Shaping a minibinder for a DUF6194 protein

How does a small protein hold on to a surface where alanines, prolines and aromatic rings lie among charged side chains, many of them on loops? That is the problem posed by this site on the DUF6194 domain-containing protein from Micromonospora. Every structure and outcome here is a computed prediction, untested by experiment.

Target sequence: MAFDTAPPPPTADDFAERIRALPDVAVVVADEASGAPEVAWGWRFFYVGPDRRLPFATLGESDMTGYDEESRLHRPGVFRLNLDLGRREFERVVGYPPARFADHRASIDFAVLDELLPNPLYGSAGWASVLNPGPRSLAEVERLIAYAHRRARHRRGSARDRSAP

Starting binder, 81 residues: MDVNKIKFEKIFNAVNLIFLKDVETGKEYAAQIIYKKGWYAKLSLERKGKLPELPAEMTLDELEELFKKNGIDVDIRHIKR

Folding the sequences together gives this model.
């Protein structure tokens, strides 16, 4: 039966592996060695190439106490994948532009699983988030990972062209 | 506490949340870039697993100047695009 053979939902590590496998991706793990404060330890930041100024994706498995708590990431097995979609793709996914996120913020439950939502901190900057992608969101999330990566590669290529000696 | 008298170095960039250290005391701070009827910043003292102390609010221009003064190479306006 289909229910008996359904695959388990992907874990945070499954997503990290998928994202790391994309071309020219570097990962920074927030920990003592990377110099991150303890409140951020365990968070993963995904970049295209050597530039560390703006990641295209981040992945969190714990709250940042005092800064990022609305998704209640302390719950066992709960993680949040965050993607830099930019204005147009954010609007396609969320249903309104990032500039309108503040108007909708109060109605959003940022702790719900398997739903693409504005990022609680960076939604006004065109970032979207999803907790534990599953049957409702997984196919779209996989497309959006590829999109955010392609978008970041385009920005990196342009910057390299402008800074040639 | 006058934040303009503090000499900062960047210790970690978490997108709209930039962690800083006062080089003289070792105290850690967070600069958080926020949108609420416009973009602005909060600078607060990090409390290691406790709620940060009440933030000092500033404009993005003021935060940019603070970063420039301290040699911190973070593009705080890039996130708005």
């Amino acid at each position: 039966m289909a229910f008996d053979t359904a695959p388990p939902p992907p874990t945070a590590d499954d997503f990290a592996e998928r994202i790391r496998a994309l071309p020219d991706v570097a990962v920074v793990v927030a920990d003592e060695a990377s110099g991150a404060p303890e409140v951020a330890w365990g968070w993963r930041f995904f970049y295209v190439g050597p530039d560390r100024r703006l990641p295209f994706a981040t992945l969190g498995e714990s709250d940042m106490t005092g800064y990022d708590e609305e998704s209640r990431l302390h719950r066992p097995g709960v993680f949040r994948l965050n993607l830099d979609l930019g204005r147009r793709e954010f609007e396609r996914v969320v249903g309104y532009p990032p500039a309108r996120f503040a108007d909708h913020r109060a109605s959003i439950d940022f702790a719900v699983l398997d739903e693409l939502l504005p990022n609680p901190l960076y939604g006004s900057a065109g970032w979207a988030s999803v907790l534990n992608p599953g049957p409702r969101s997984l196919a779209e999330v996989e497309r959006l990972i590829a999109y955010a990566h392609r978008r970041a590669r385009h920005r990196r290529g342009s910057a390299r062209d402008r800074s040639a000696p | 506490m006058d934040v303009n008298k503090i000499k900062f170095e960047k210790i970690f960039n978490a997108v709209n949340l930039i962690f800083l250290k006062d080089v003289e005391t070792g105290k850690e701070y967070a600069a958080q870039i926020i949108y609420k009827k416009g973009w602005y910043a909060k600078l607060s003292l990090e409390r290691k697993g406790k709620l940060p102390e009440l933030p000092a609010e500033m404009t993005l221009d003021e935060l940019e100047e603070l970063f420039k003064k301290n040699g911190i190479d973070v593009d705080i306006r890039h996130i708005k695009r």

Each mutant is made from the best design so far, called the parent, and compared with it. Changes are always in the binder.

What does F12Q do on the binder's first strand? Result: it comes out far behind in the prediction. Phe12 lies against target Val28, Ala30, Ala36, Pro37 and Phe45, whereas the mutant cannot be placed reliably. A polar amide is probably a poor partner for this nonpolar patch.

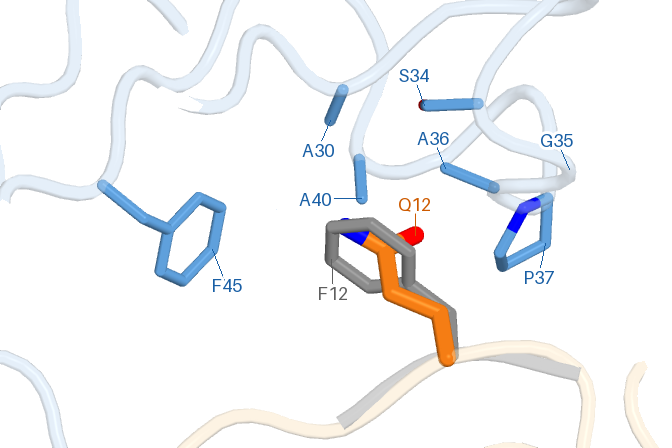
F12Q overlaid on the parent's pose near target Ala30, Pro37 and Phe45, with the old side chain gray, the new one orange and target residues blue. These views use one predicted model apiece and draw its polar contacts as dashes; the discussion ignores those that don't recur across predictions.

How does I79L fare, near the binder's C-terminus? Result: the modelled interface improves, and this becomes the parent. Ile79 touches target Ala125, while Leu79 also reaches Tyr122, perhaps because it branches farther from the backbone. The gain comes although binder Ala14 loses its backbone hydrogen bond to that tyrosine.

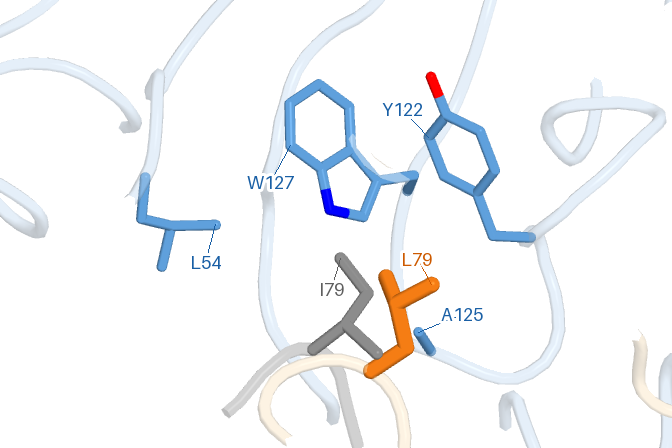
I79L near target Tyr122 and Ala125.

What about A14W/Y35F/E46M? Result: it scores far below the parent. Trp14 extends alanine's contact with target Phe45 to Trp43, Thr58, Met64 and Tyr122, but Phe35 now only grazes target Ser124, and Met46 gives up glutamate's hydrogen bond to target Tyr67. The binder shifts and sheds other contacts, possibly to accommodate the tryptophan, though no single change can be blamed.

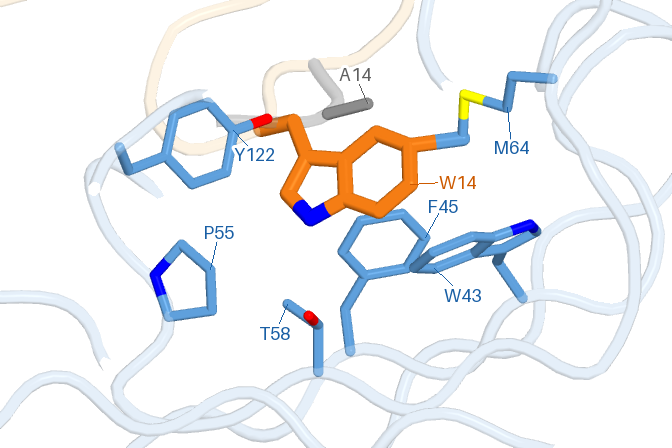
A14W among target Trp43, Phe45, Met64 and Tyr122.

What follows from N16D, in the loop after the first strand? Result: it is expected to hurt badly. Asn16 rests on target Leu121 and Tyr122, and with aspartate no dependable binding mode emerges. The shape is similar, so the likely cost is a charge beside nonpolar groups.

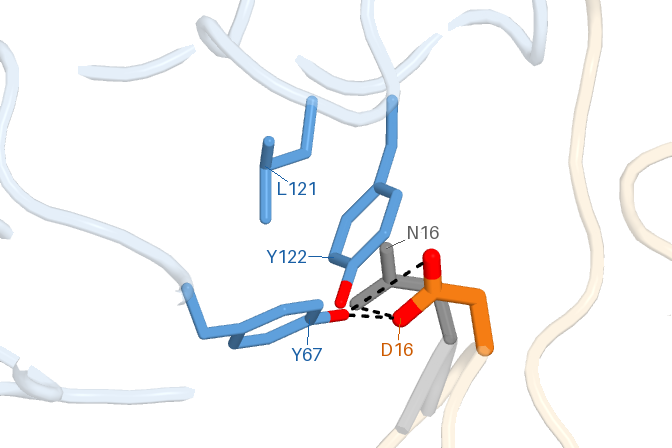
N16D beside target Leu121 and Tyr122.

Where does F12Y/A14P/P52F land? Result: far behind, with its position on the target uncertain. In the parent, Phe12 and Ala14 share target Phe45, and Pro52 meets target Gly66 and Tyr67. An added hydroxyl, a proline within a strand or a bulkier loop residue could each be responsible.

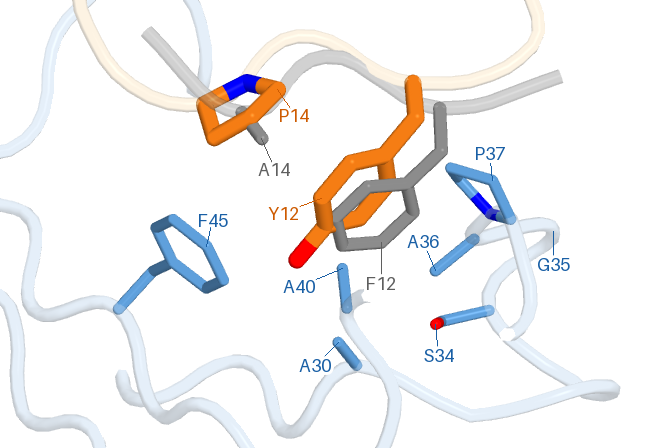
F12Y and A14P near target Ala36, Pro37 and Phe45.

How does the loop change V15D compare? Result: the modelled interface deteriorates sharply. Val15 nestles among target Phe45, Pro55 and Tyr122, but the mutant finds no convincing placement. Burying a carboxylate among those rings would presumably strip it of water with little in return.

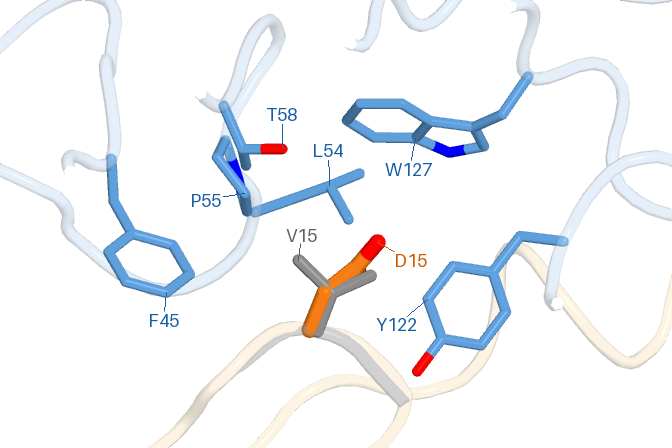
V15D among target Phe45, Pro55 and Tyr122.

And F19I, on the second strand? Result: it falls far below the parent in the prediction. Phe19 spans target Pro37, Val39 and Tyr67, and without it the arrangement of the complex is in doubt. Isoleucine is also hydrophobic, which suggests that the ring's reach or flatness matters.

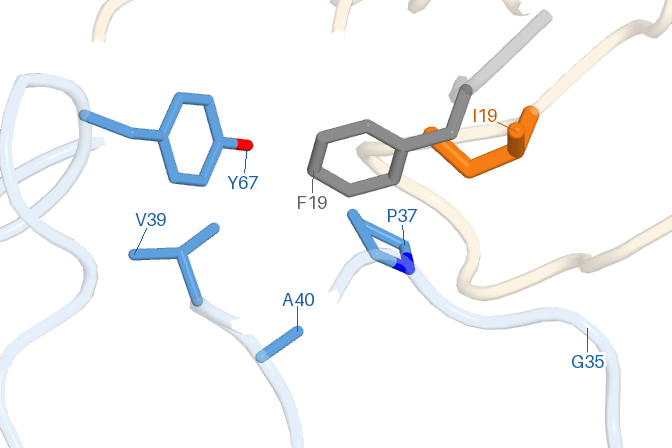
F19I near target Pro37, Val39 and Tyr67.

What happens with F12I? Result: it comes out behind. Ile12 keeps target Ala30 and Phe45 but misses Val28, Ala36 and Pro37. Binder Ile11 picks up the last two, and binder Phe19 gains target Met64, without making up the difference. A smaller nonpolar group seems to serve better than glutamine, yet covers less of the patch than phenylalanine.

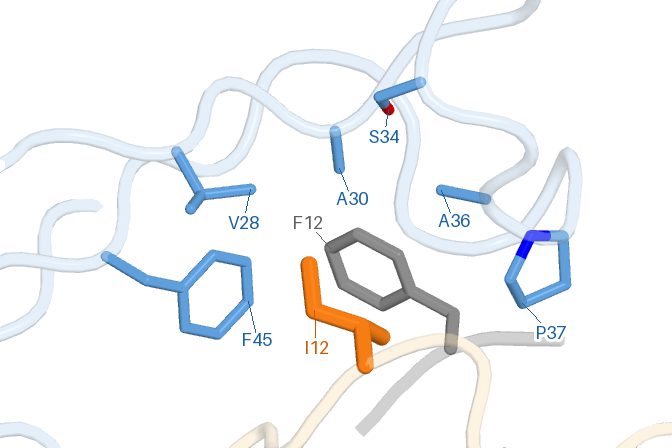
F12I near target Val28, Ala30 and Phe45.

What is the effect of V15I? Result: it scores about level with the parent, which is retained. Like valine, Ile15 touches target Pro55 and Tyr122, but it trades Phe45 for Trp127. There appears to be room for one more carbon, though no reward for it.

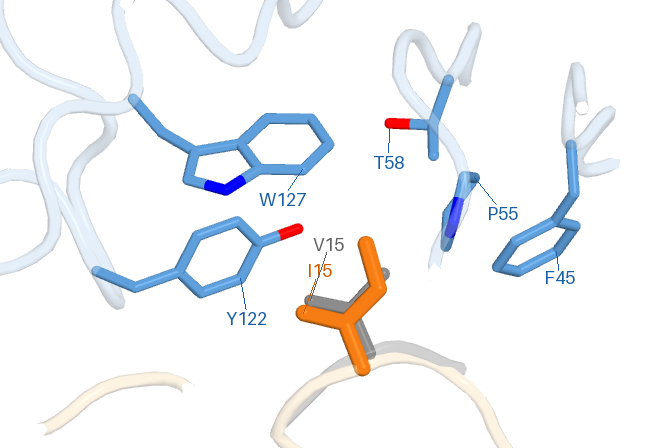
V15I among target Phe45, Pro55, Tyr122 and Trp127.

How does Q32V fare on the third strand? Result: it is expected to hurt a great deal. Val32 still touches target Tyr67 but cannot make glutamine's hydrogen bond to its backbone. Binder Glu46 also loses its hydrogen bond to that tyrosine, and binder Pro52 leaves target Gly66. Glutamine may help align the binder with this target loop.

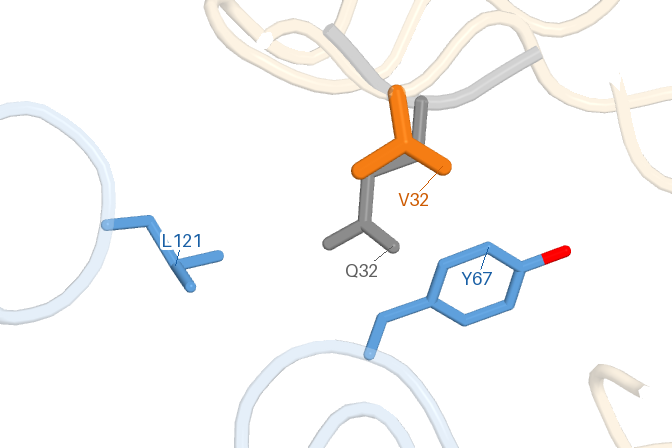
Q32V near target Tyr67 and Leu121.

What does L79F bring? Result: it comes out ahead in the prediction and is carried forward. Phe79 touches target Tyr122 and Ala125 as leucine does, perhaps over a broader surface. Elsewhere, binder Trp39 gains target Tyr122 and binder Asp75 meets target Arg53, although binder Arg77 brings a like charge near that arginine.

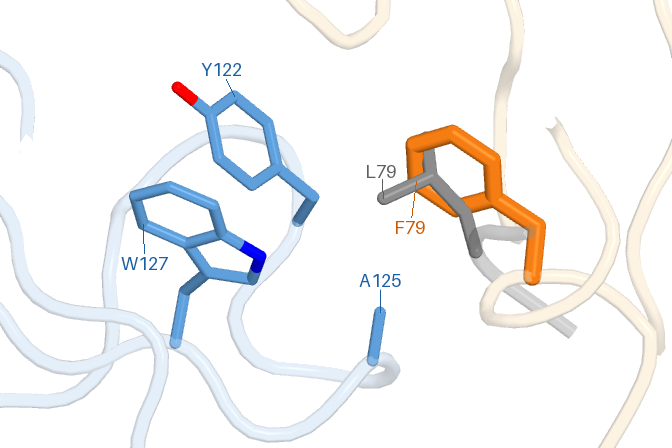
L79F beside target Tyr122, Ala125 and Trp127.

Next door, what does H78I do? Result: it scores far below the new parent. His78 leans on target Leu54, and the mutant has no trustworthy placement. Isoleucine would ordinarily suit a leucine neighbour, so this contact alone does not explain the loss.

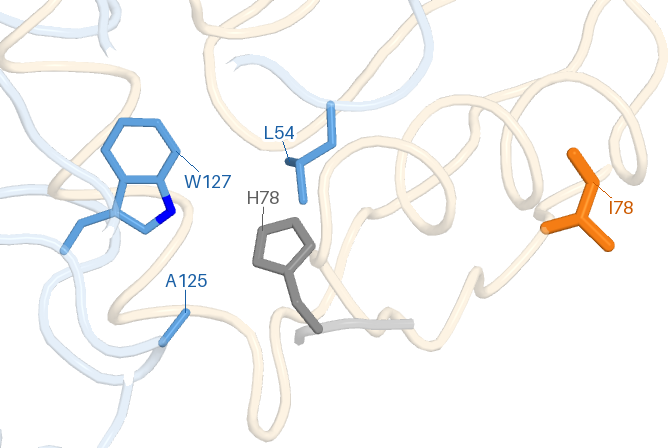
H78I overlaid on the parent's pose near target Leu54, Ala125 and Trp127.

How does N16L turn out? Result: the modelled interface deteriorates greatly. Leu16 keeps target Tyr122 but loses Leu121. Binder Trp39 and Phe79 both leave that tyrosine, even as binder Ala14 regains its backbone hydrogen bond to it. Since aspartate also does poorly, this position seems to prefer a small, neutral, polar group.

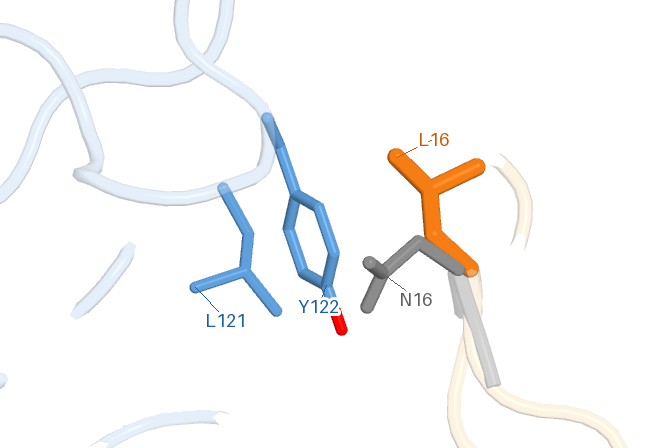
N16L beside target Leu121 and Tyr122.

What comes of V74Y, in the binder's last loop? Result: the prediction is essentially unchanged, and the parent stays. Valine and tyrosine both merely brush target Arg53. A new hydrogen bond between binder His78 and target Trp127 brings no evident advantage.

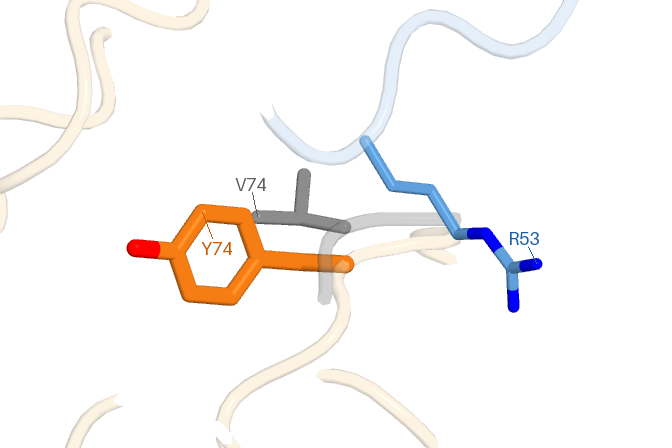
V74Y near target Arg53.

Where does V15W stand? Result: far behind the parent. Trp15 keeps target Pro55, Tyr122 and Trp127 and exchanges Phe45 for Leu54. New hydrogen bonds form to that tyrosine, but binder Asn16, Tyr35 and Phe79 lose target Leu121, Ala102 and Ala125, respectively. The large ring probably disturbs how the rest of the binder sits.

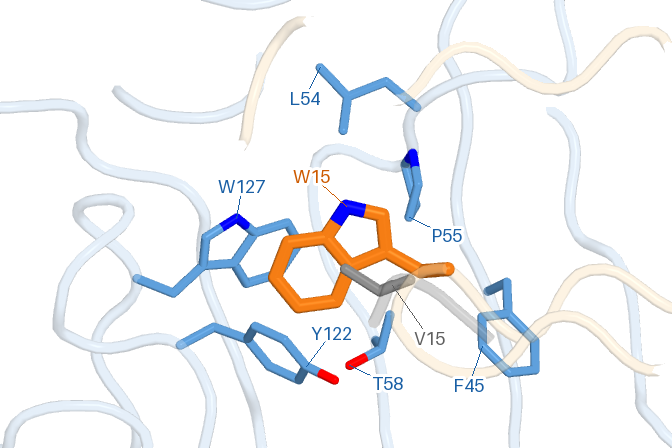
V15W among target Leu54, Pro55, Tyr122 and Trp127.

What about N13V/E46L/V74Y? Result: it scores above the parent and replaces it. Val13 gives up asparagine's hydrogen bond to the backbone of target Arg53, while Tyr74 now makes one and lies against that residue. Leu46 exchanges glutamate's hydrogen bond to target Tyr67 for nonpolar contact with Pro37 and Tyr67, and binder Ser44 bonds to the tyrosine instead. Adding packing while replacing the lost bonds may explain the gain. V74Y alone is neutral, and the other changes are not isolated, so the credit belongs to the set.

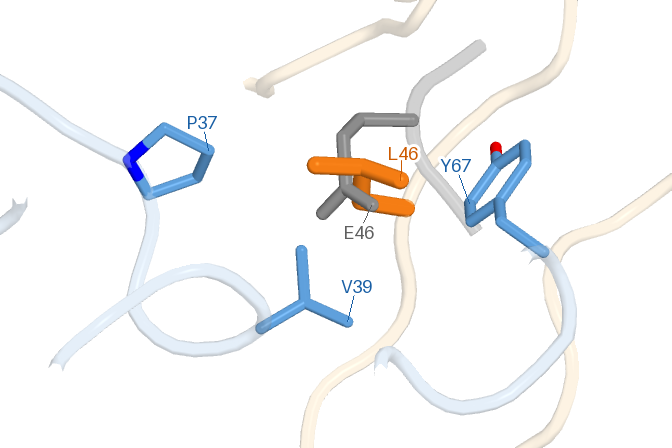
E46L near target Pro37, Val39 and Tyr67.

How does N16D/E53K/H78I compare? Result: it is expected to hurt severely, leaving no reliable model of the complex. In the parent, Asn16 touches target Leu121 and Tyr122, His78 touches target Arg53 and Leu54, and Glu53 has no consistent partner. N16D and H78I each do badly alone, so little can be learned about E53K.

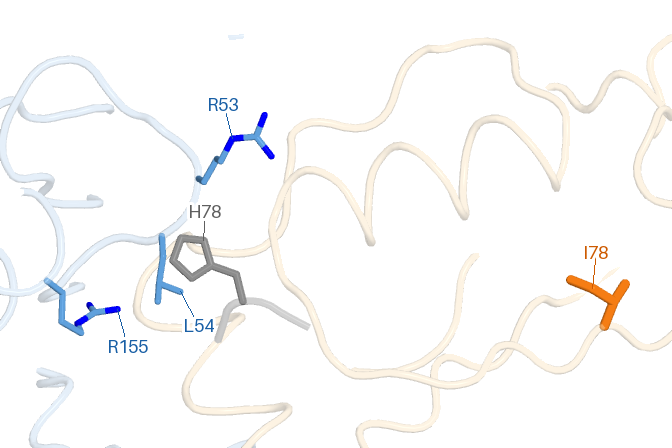
H78I overlaid on the parent's pose near target Arg53, Leu54 and Arg155.

What happens when F79I restores the starting residue? Result: the mutant comes out behind in the prediction. Phe79 now lies against target Leu54 and Ala125, whereas Ile79 hardly reaches the alanine. This fits the earlier hint that a longer nonpolar reach is useful here.

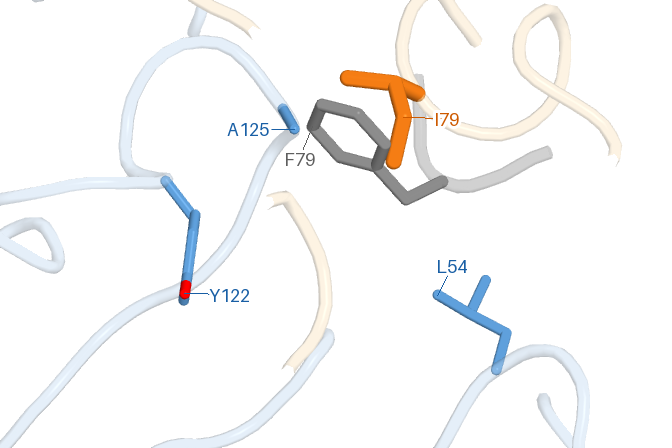
F79I near target Leu54, Tyr122 and Ala125.

The best design overall carries N13V/E46L/V74Y/I79F. It scores far above the start, and its interface is predicted with confidence.

Final binder: MDVNKIKFEKIFVAVNLIFLKDVETGKEYAAQIIYKKGWYAKLSLLRKGKLPELPAEMTLDELEELFKKNGIDYDIRHFKR

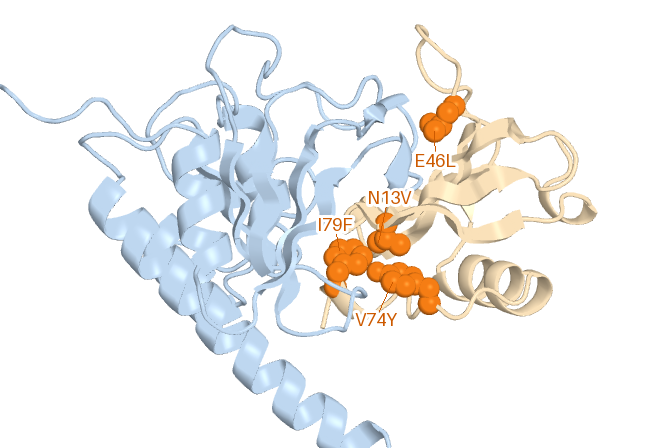
The final complex, with the target pale blue, the binder pale orange and side chains that differ from the start as orange spheres.

What, then, does this target want? The predictions favor phenylalanine at three binder positions: 12 against the target patch around Ala30 and Phe45, 19 against target Pro37 and Val39, and 79 against target Leu54 and Ala125. They also favor valine or isoleucine at 15 and asparagine at 16, both beside target Tyr122, along with glutamine at 32 by target Tyr67 and histidine at 78 by target Leu54. Binder Val13, Leu46 and Tyr74 are favored as a group.

The changes to avoid, as modelled, are glutamine at 12, a negative charge at 15 or 16, tryptophan at 15, leucine at 16, valine at 32, and isoleucine in place of the rings at 12, 19, 78 or 79. Nonpolar contact is expected to help where the side chain's shape fits and the neighbouring polar groups still find partners.